# Mutating a minibinder against a DUF1934 protein

The target is a DUF1934 domain-containing protein from Fusobacteriota.

Target sequence: MKLRVKTTDSFGENYDKTFEATKEESNVGIKYTYSDEHAKVRIFILKDKIQIIRDGDIRSNKLLKENQKTSFAYKASYMSRNFEIFTKSLTIVDKKISAVYSIFEEDEILNELTLDIIEL

Starting binder, a 68-residue minibinder: MYELFKEVIAMYLGEDEAIAVYIDKEGEPRKGFFKREGKEFVLVKSYKIDDEKELYYQYKRVLSRELR

Here is the predicted structure of the unmutated complex.
């Protein structure tokens, strides 16, 4: 199936790509799996949260929960960091996920992002 | 590409491009832009980063592109 992933950020950067993805459904949630040029990506859609895991040259784990500060682990060859995410809004509707969230390092904002994940 | 770096502060690795904020072999903070040519990333341009506020801004920008 096809999955469209879009982001915008506070630096004016835009990302909009469509992937060939595998969808797995269960009574606990939805899992999308796809690969980009650098990593295998797993997106877990649960009742009230989203977890995005990248596994490749860069490894990362984002947890998004509406109106909560959550963990964002990041590992690369040149550094390992634990960031924090605050999710201002998270909408999970049939075939579309929308989120607005900020990434923090030691209480200083690094970026604010809009994320849309759309099943095509 | 790594032979230019004394230290890497932040790096974005794309398929055909890379961007790094790094300390060069002479100890100067720089931002570098690289393009893939075959098996290697080759420097296209770079510039010195002259102050700590600009260095922190470029760190955030490059890192955020990698983190998205």
């Amino acid at each position: 199936m096809k999955l469209r992933v879009k982001t915008t950020d506070s630096f004016g950067e835009n990302y909009d790509k469509t992937f060939e993805a595998t969808k797995e459904e269960s009574n606990v949630g939805i899992k999308y799996t796809y690969s980009d040029e650098h990593a295998k990506v797993r997106i877990f859609i649960l009742k009230d949260k989203i977890q995005i895991i990248r596994d490749g040259d860069i490894r990362s784990n984002k947890l998004l929960k509406e109106n909560q500060k959550t963990s964002f682990a990041y590992k690369a060859s040149y550094m390992s960091r634990n960031f924090e995410i605050f999710t201002k809004s998270l909408t999970i509707v049939d075939k579309k996920i929308s989120a607005v969230y900020s990434i923090f390092e030691e209480d200083e904002i690094l970026n604010e992002l809009t994320l849309d994940i759309i099943e095509l | 590409m790594y032979e230019l770096f004394k230290e890497v502060i932040a790096m974005y690795l794309g398929e055909d491009e890379a961007i790094a904020v790094y300390i060069d072999k002479e100890g100067e903070p720089r931002k570098g832009f690289f393009k893939r040519e075959g098996k290697e990333f080759v420097l296209v341009k770079s510039y010195k980063i002259d102050d700590e506020k600009e260095l922190y801004y470029q760190y955030k920008r490059v890192l955020s592109r990698e983190l998205r």

All structures and effects on binding described here are computed predictions, not measurements.

## The binder's first strand and helix

The first step combines L13Q, S64W and R65K, and predicted binding is weaker. In the starting binder, strand residue L13 makes a backbone hydrogen bond to the target's H38. On the helix, S64 lies against the target's F11 and N111, while R65 only grazes its E13. The variant cannot be placed reliably on the target, so its contacts are unknown. Tryptophan may be too large for the space that serine fills, but any of the three mutations could be responsible.

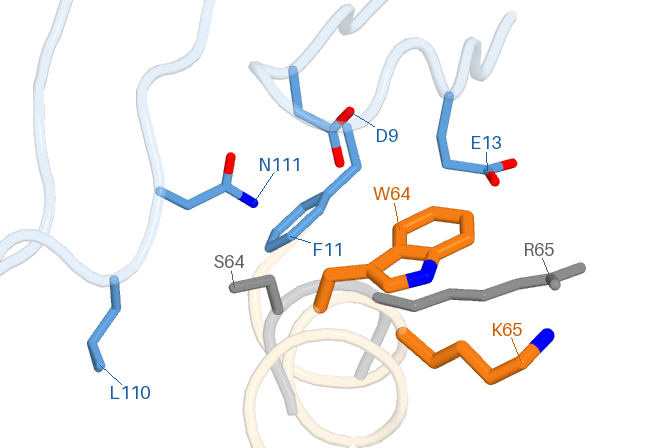
S64W and R65K near the target's F11, E13 and N111, with old side chains in gray, new ones in orange and target residues in blue. Each close-up shows one of several predicted models, with close polar atoms joined by dashes; a bond that most other predictions lack is treated as absent in the text.

Next come L13M, G14A, Y57L and R68N, which together weaken predicted binding. The binder's L13 and loop residue G14 both hydrogen-bond to the target's H38 through the backbone. Its Y57 rests on the target's F11, and its terminal R68 meets the target's Y15 and K62. The variant's position is uncertain. Alanine could restrict a loop that relies on glycine's flexibility, and the shorter residues at 57 and 68 could fall short of their partners.

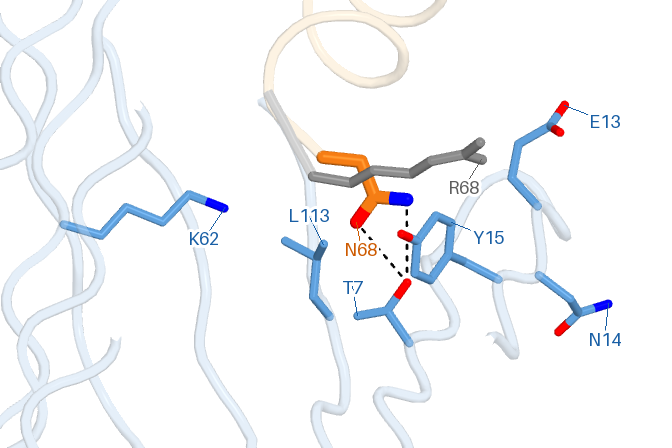
R68N near the target's Y15 and K62.

With Y2F alone, predicted binding is essentially unchanged. The mutation removes a hydroxyl near the binder's N terminus, where neither ring keeps a consistent contact with the target. The starting binder remains the best design so far.

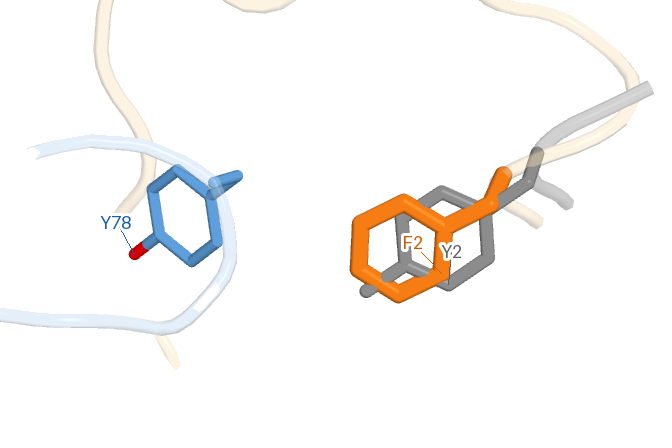
Y2F and the target's Y78.

Three helix mutations, Y56S, R65Q and E66R, give weaker predicted binding. The binder's Y56 lies against the target's E108 and hydrogen-bonds to it, which a short serine would struggle to reproduce. The other two remove the charge beside the target's E13 and reverse the one beside its Y74. No dependable bound structure emerges to tell these effects apart.

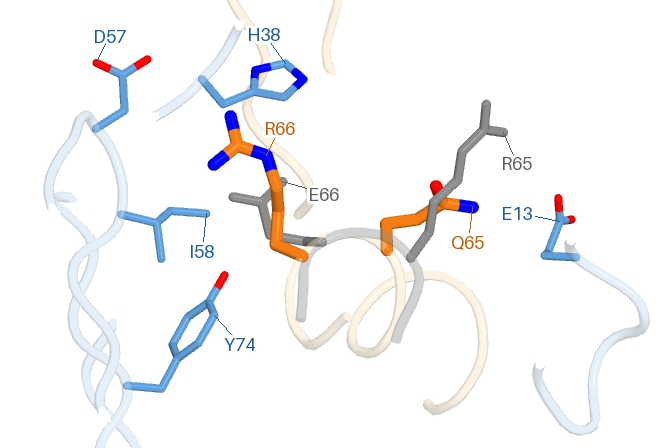
E66R and R65Q with the target's E13, H38 and Y74.

M11V, in the first strand, makes no real difference to predicted binding and is not kept. Like methionine, valine touches the target's Y78 and forms a backbone hydrogen bond to it. Both are nonpolar, and the extra length of methionine seems to add little here.

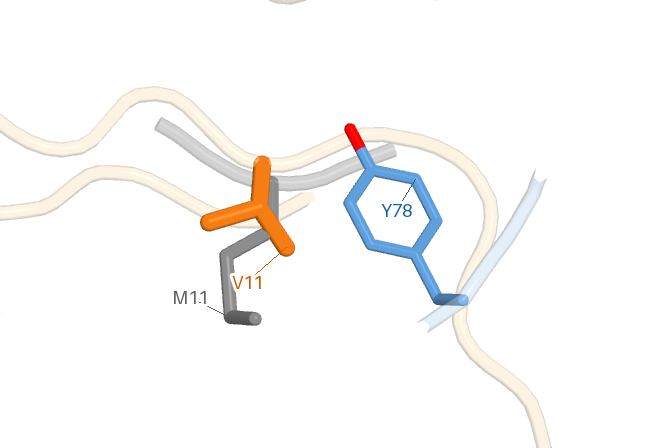
M11V beside the target's Y78.

Predicted binding weakens when V8N, M11L, E15R and Y59L are made together. The binder's E15 sits near the target's equally negative E37, so arginine looks like a sensible replacement. However, the same step puts a polar residue at position 8, against the target's Y78, and removes the tyrosine that hydrogen-bonds to its R81 and E105. The variant finds no convincing placement, and the value of the charge reversal stays unknown.

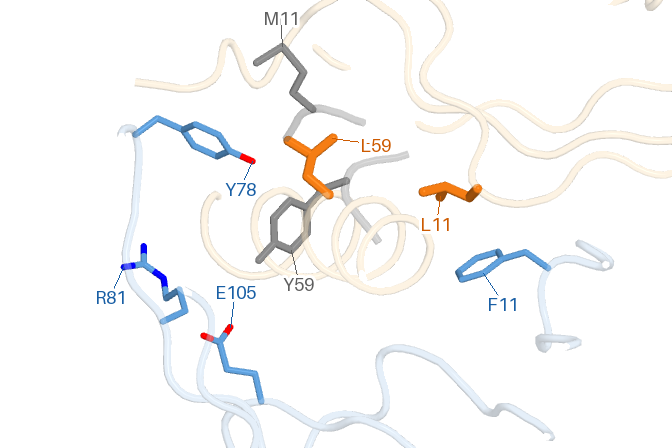
Y59L and M11L with the target's Y78, R81 and E105.

## The helix beside the target's L110 and Y74

K60P makes predicted binding weaker. The binder's K60 leans on the target's L110, and with proline the binding arrangement becomes uncertain. Proline lacks both lysine's reach and the backbone NH that a helix needs for its hydrogen bonds, so it probably distorts this part of the binding surface.

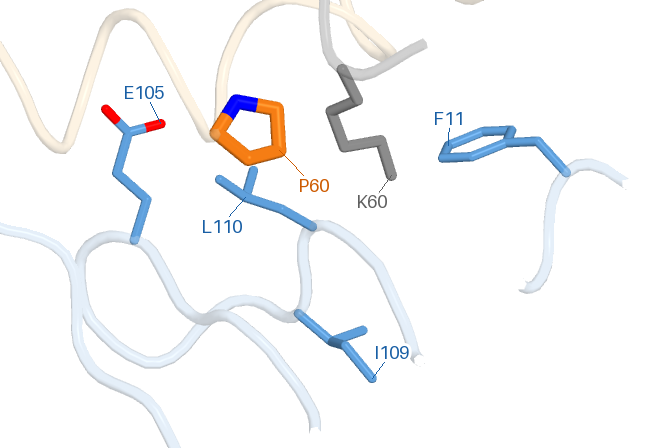
K60P, laid onto the earlier design's pose, near the target's F11 and L110.

The following step makes G14L, K60V and E66D, and the prediction is weaker binding. The original residues contact the target's H38, L110 and Y74, respectively, while the new ones cannot be located with confidence. Valine and aspartate are shorter than the residues they replace and less suited to a helix, and leucine stiffens the loop. Any of these could contribute.

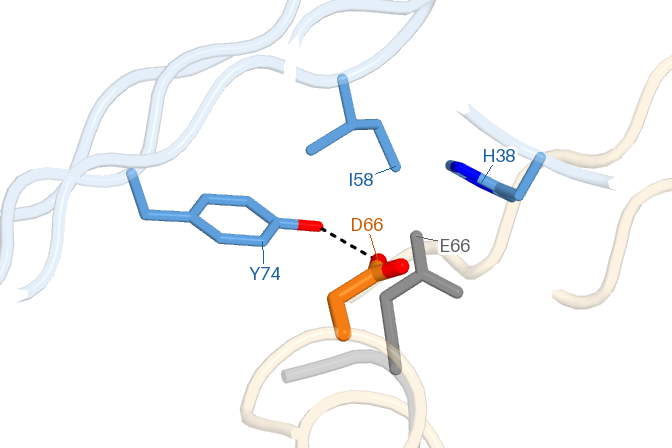
E66D near the target's H38, I58 and Y74.

For Y56L, K60R, R61D and E66A together, predicted binding is weaker. The binder's R61 rests on the target's F11 and forms a salt bridge with its E13, so aspartate would turn an attraction into a repulsion. Leucine at 56 also cannot keep the side-chain hydrogen bond to the target's E108. These are plausible causes, but the modelled complex is too uncertain to judge any one mutation.

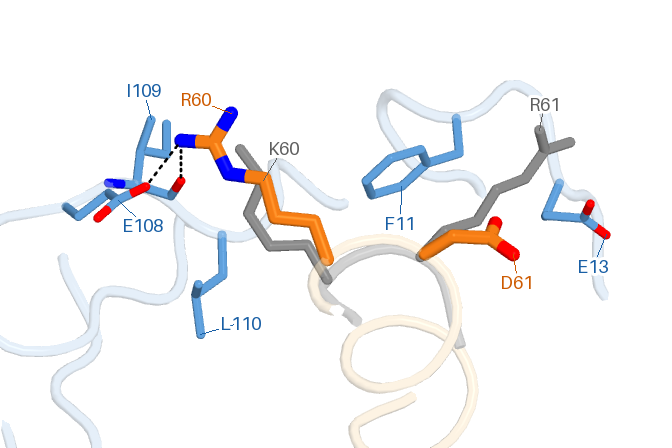
K60R and R61D with the target's F11, E13 and L110.

## Around the target's Y74, Y78 and M79

V8L, L13I and E66A come next, and predicted binding is much stronger. The binder's L8 keeps valine's contact with the target's Y78, using a longer side chain. Position 13, which had made a backbone hydrogen bond to the target's H38, now lays an isoleucine against Y78 too. On the helix, E66 had pressed against the target's Y74, and A66 makes a backbone hydrogen bond to it instead.

More nonpolar surface around Y78 and the removal of a charge beside Y74 could both help, though their shares cannot be separated. E66A was also in the previous step, which shows how little a combined result says about one member. All three mutations pass into the best design so far.

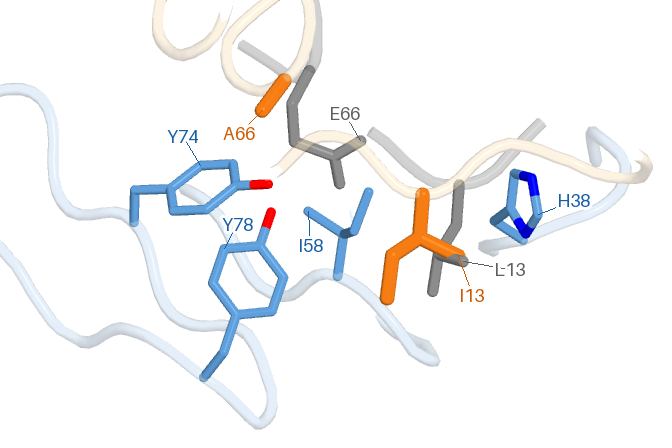
L13I and E66A with the target's H38, Y74 and Y78.

Adding L63M strengthens predicted binding, and the mutation is kept. The leucine on the binder's helix touches the target's M79, F83 and L110, whereas methionine retains only M79. New contacts appear elsewhere: the binder's Y2 meets the target's Y78, L8 reaches its M79, and I9 gains a backbone hydrogen bond to its R81. The flexible, unbranched methionine may let the first strand settle closer, so the benefit seems to lie away from the mutated residue.

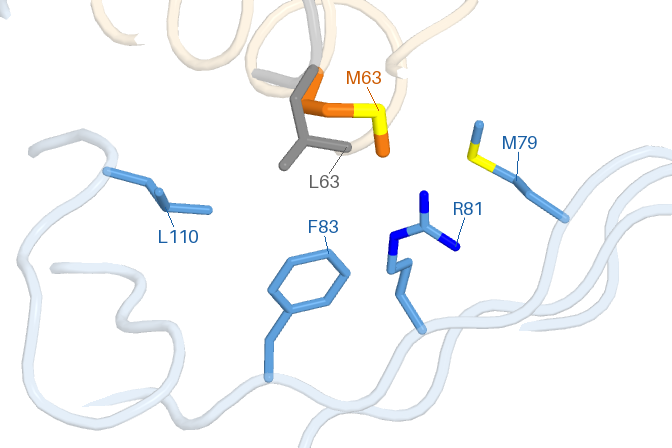
L63M among the target's M79, R81, F83 and L110.

## Outer positions and the patch at the target's F11

K39N leaves predicted binding about where it was and is not carried forward. Neither lysine nor asparagine in this binder loop stays in touch with the target, which fits the lack of effect.

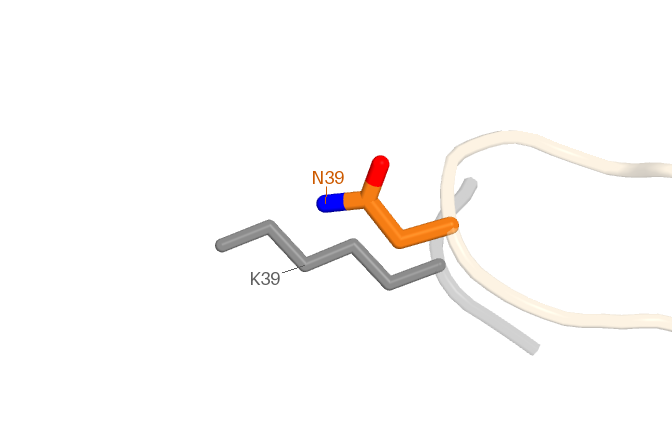
K39N, with no target residue close enough to be drawn.

The next step brings Y2F, P29T, K48R and K60R, and predicted binding is stronger. The binder's F2 keeps tyrosine's contact with the target's Y78, while positions 29 and 48, in the third and fourth strands, have no lasting target contact before or after. The clearest change is at 60. Lysine touches only the target's L110, but arginine also lies against its F11 and hydrogen-bonds to the L110 backbone. The binder's Y59 gains a contact with L110 as well.

Arginine's flat guanidinium group suits both an aromatic neighbor and a backbone carbonyl, making K60R a likely contributor. It is not tested alone, however, and it also appeared in the weaker combination containing R61D. All four mutations join the best design so far.

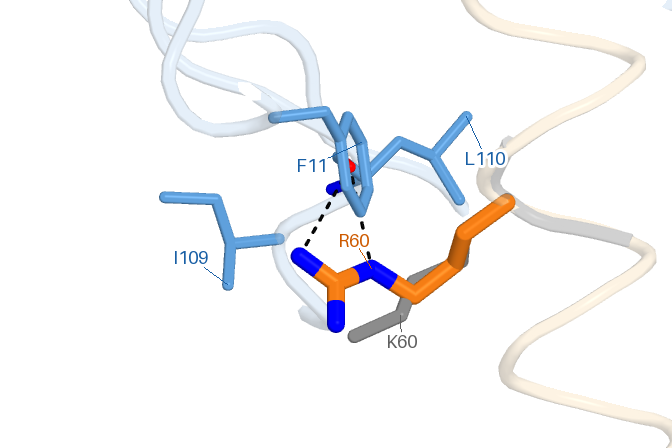
K60R with the target's F11, I109 and L110.

With L8E, R61I and A66M, predicted binding is far weaker, and the binder no longer has a well-defined position. L8E puts a charge where leucine meets the target's Y78 and M79, and R61I gives up the salt bridge to its E13. A66M adds bulk where alanine by now only brushes the target's Y74. The chemistry of the first two looks unfavorable, but the blame cannot be divided.

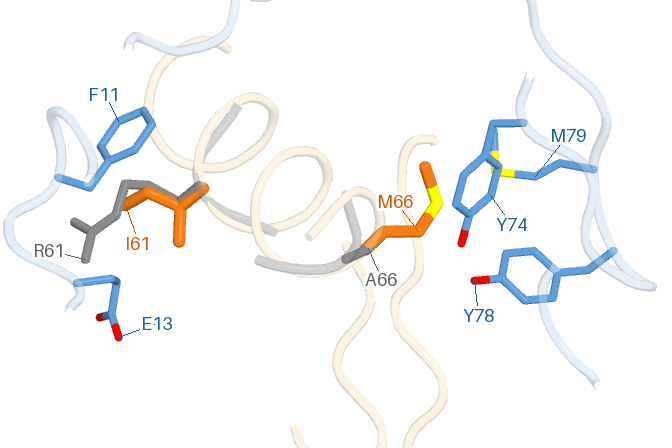
A66M and R61I with the target's F11, E13 and Y74.

## The first strand and the helix's C-terminal end

A10W on its own makes predicted binding much weaker. The binder's A10 makes only a glancing contact with the target's M79, whereas tryptophan reaches M79, R81 and F83, and the binder's M63 picks up the target's F83 and L110. Meanwhile, the binder's I9 loses its backbone hydrogen bond to R81, and its Y59 stops lying against the target's E105 and L110. The large ring probably wedges the surfaces into a poorer fit, which its new contacts do not offset.

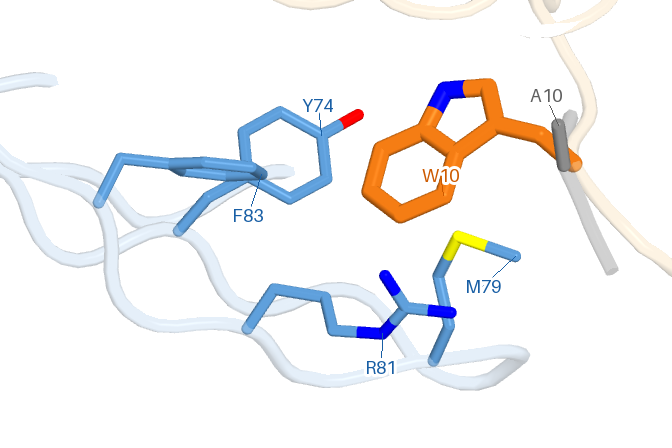
A10W with the target's M79, R81 and F83.

Predicted binding holds steady with I13V, and the binder keeps isoleucine. Both residues touch the target's H38 and Y78 and make a backbone hydrogen bond to H38. Both are also beta-branched and well suited to a strand, so isoleucine's extra carbon appears dispensable.

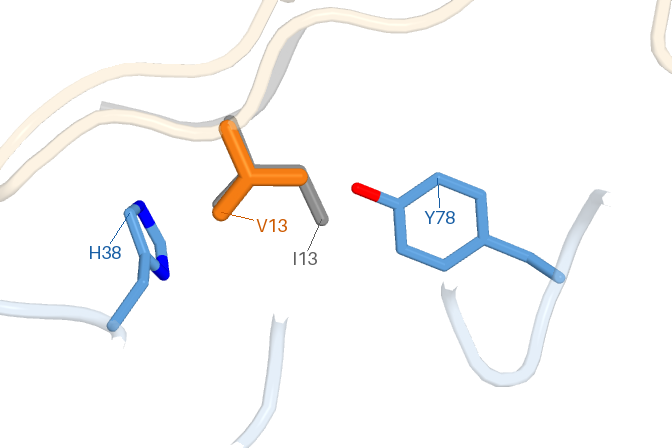
I13V beside the target's H38 and Y78.

R60M, S64F and R68E together lead to much weaker predicted binding. Methionine cannot make R60's side-chain hydrogen bond to the target's L110 backbone. Phenylalanine may crowd the spot where S64 touches the target's F11 and hydrogen-bonds to its N111, and R68E reverses the charge beside its Y15. With no trustworthy structure for the variant, these explanations remain inferences.

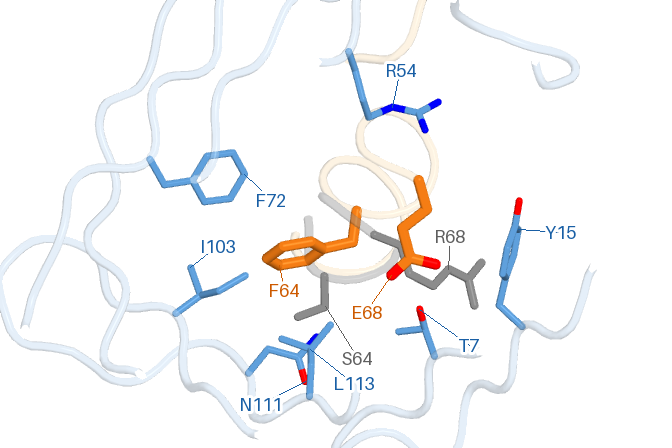
R68E and S64F with the target's Y15, F72 and N111.

## What the predictions favor

The best design overall carries Y2F, V8L, L13I, P29T, K48R, K60R, L63M and E66A. Its interface is modelled with confidence, and its predicted binding is much stronger than the starting binder's.

Final sequence: MFELFKELIAMYIGEDEAIAVYIDKEGETRKGFFKREGKEFVLVKSYRIDDEKELYYQYRRVMSRALR

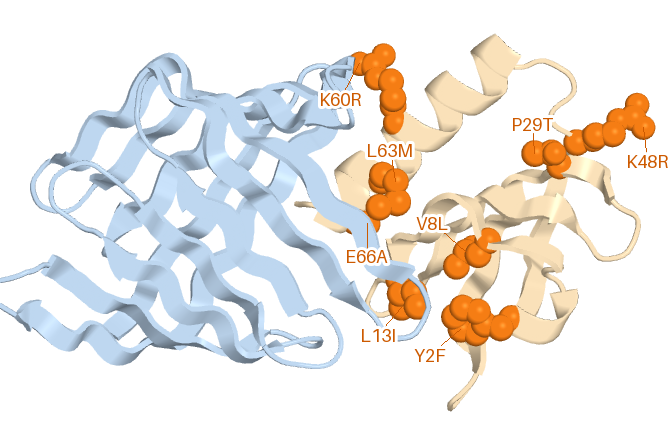
The final complex, with the target in pale blue, the binder in pale orange and side chains that differ from the start as orange spheres.

The predictions favor nonpolar side chains around the target's Y78 and M79, supplied by the binder's F2, L8, M11, I13 and M63. Valine does about as well at 11 or 13, while methionine is preferred to leucine at 63. Backbone hydrogen bonds from the binder's I9 and I13 hold the strand to the target's R81 and H38.

On the helix, the favored design places Y57, R60, R61 and a small S64 around the target's F11. Arginines at 61 and 65 pair with the target's E13, Y59 hydrogen-bonds to its E105, and R60 and S64 hydrogen-bond to its L110 backbone and N111. The binder's L67 fills the hydrophobic patch formed by the target's F72, Y74, F83 and I103, with a small A66 alongside and R68 against the target's Y15. Most of these roles are read from the modelled structure rather than from single mutations.

The clearest things to avoid are tryptophan at binder position 10 and proline at 60, each of which weakens predicted binding by itself. Polar or charged residues at 8, large rings at 64 and loss of the arginine at 61 are also suspect, although they appear only in combinations.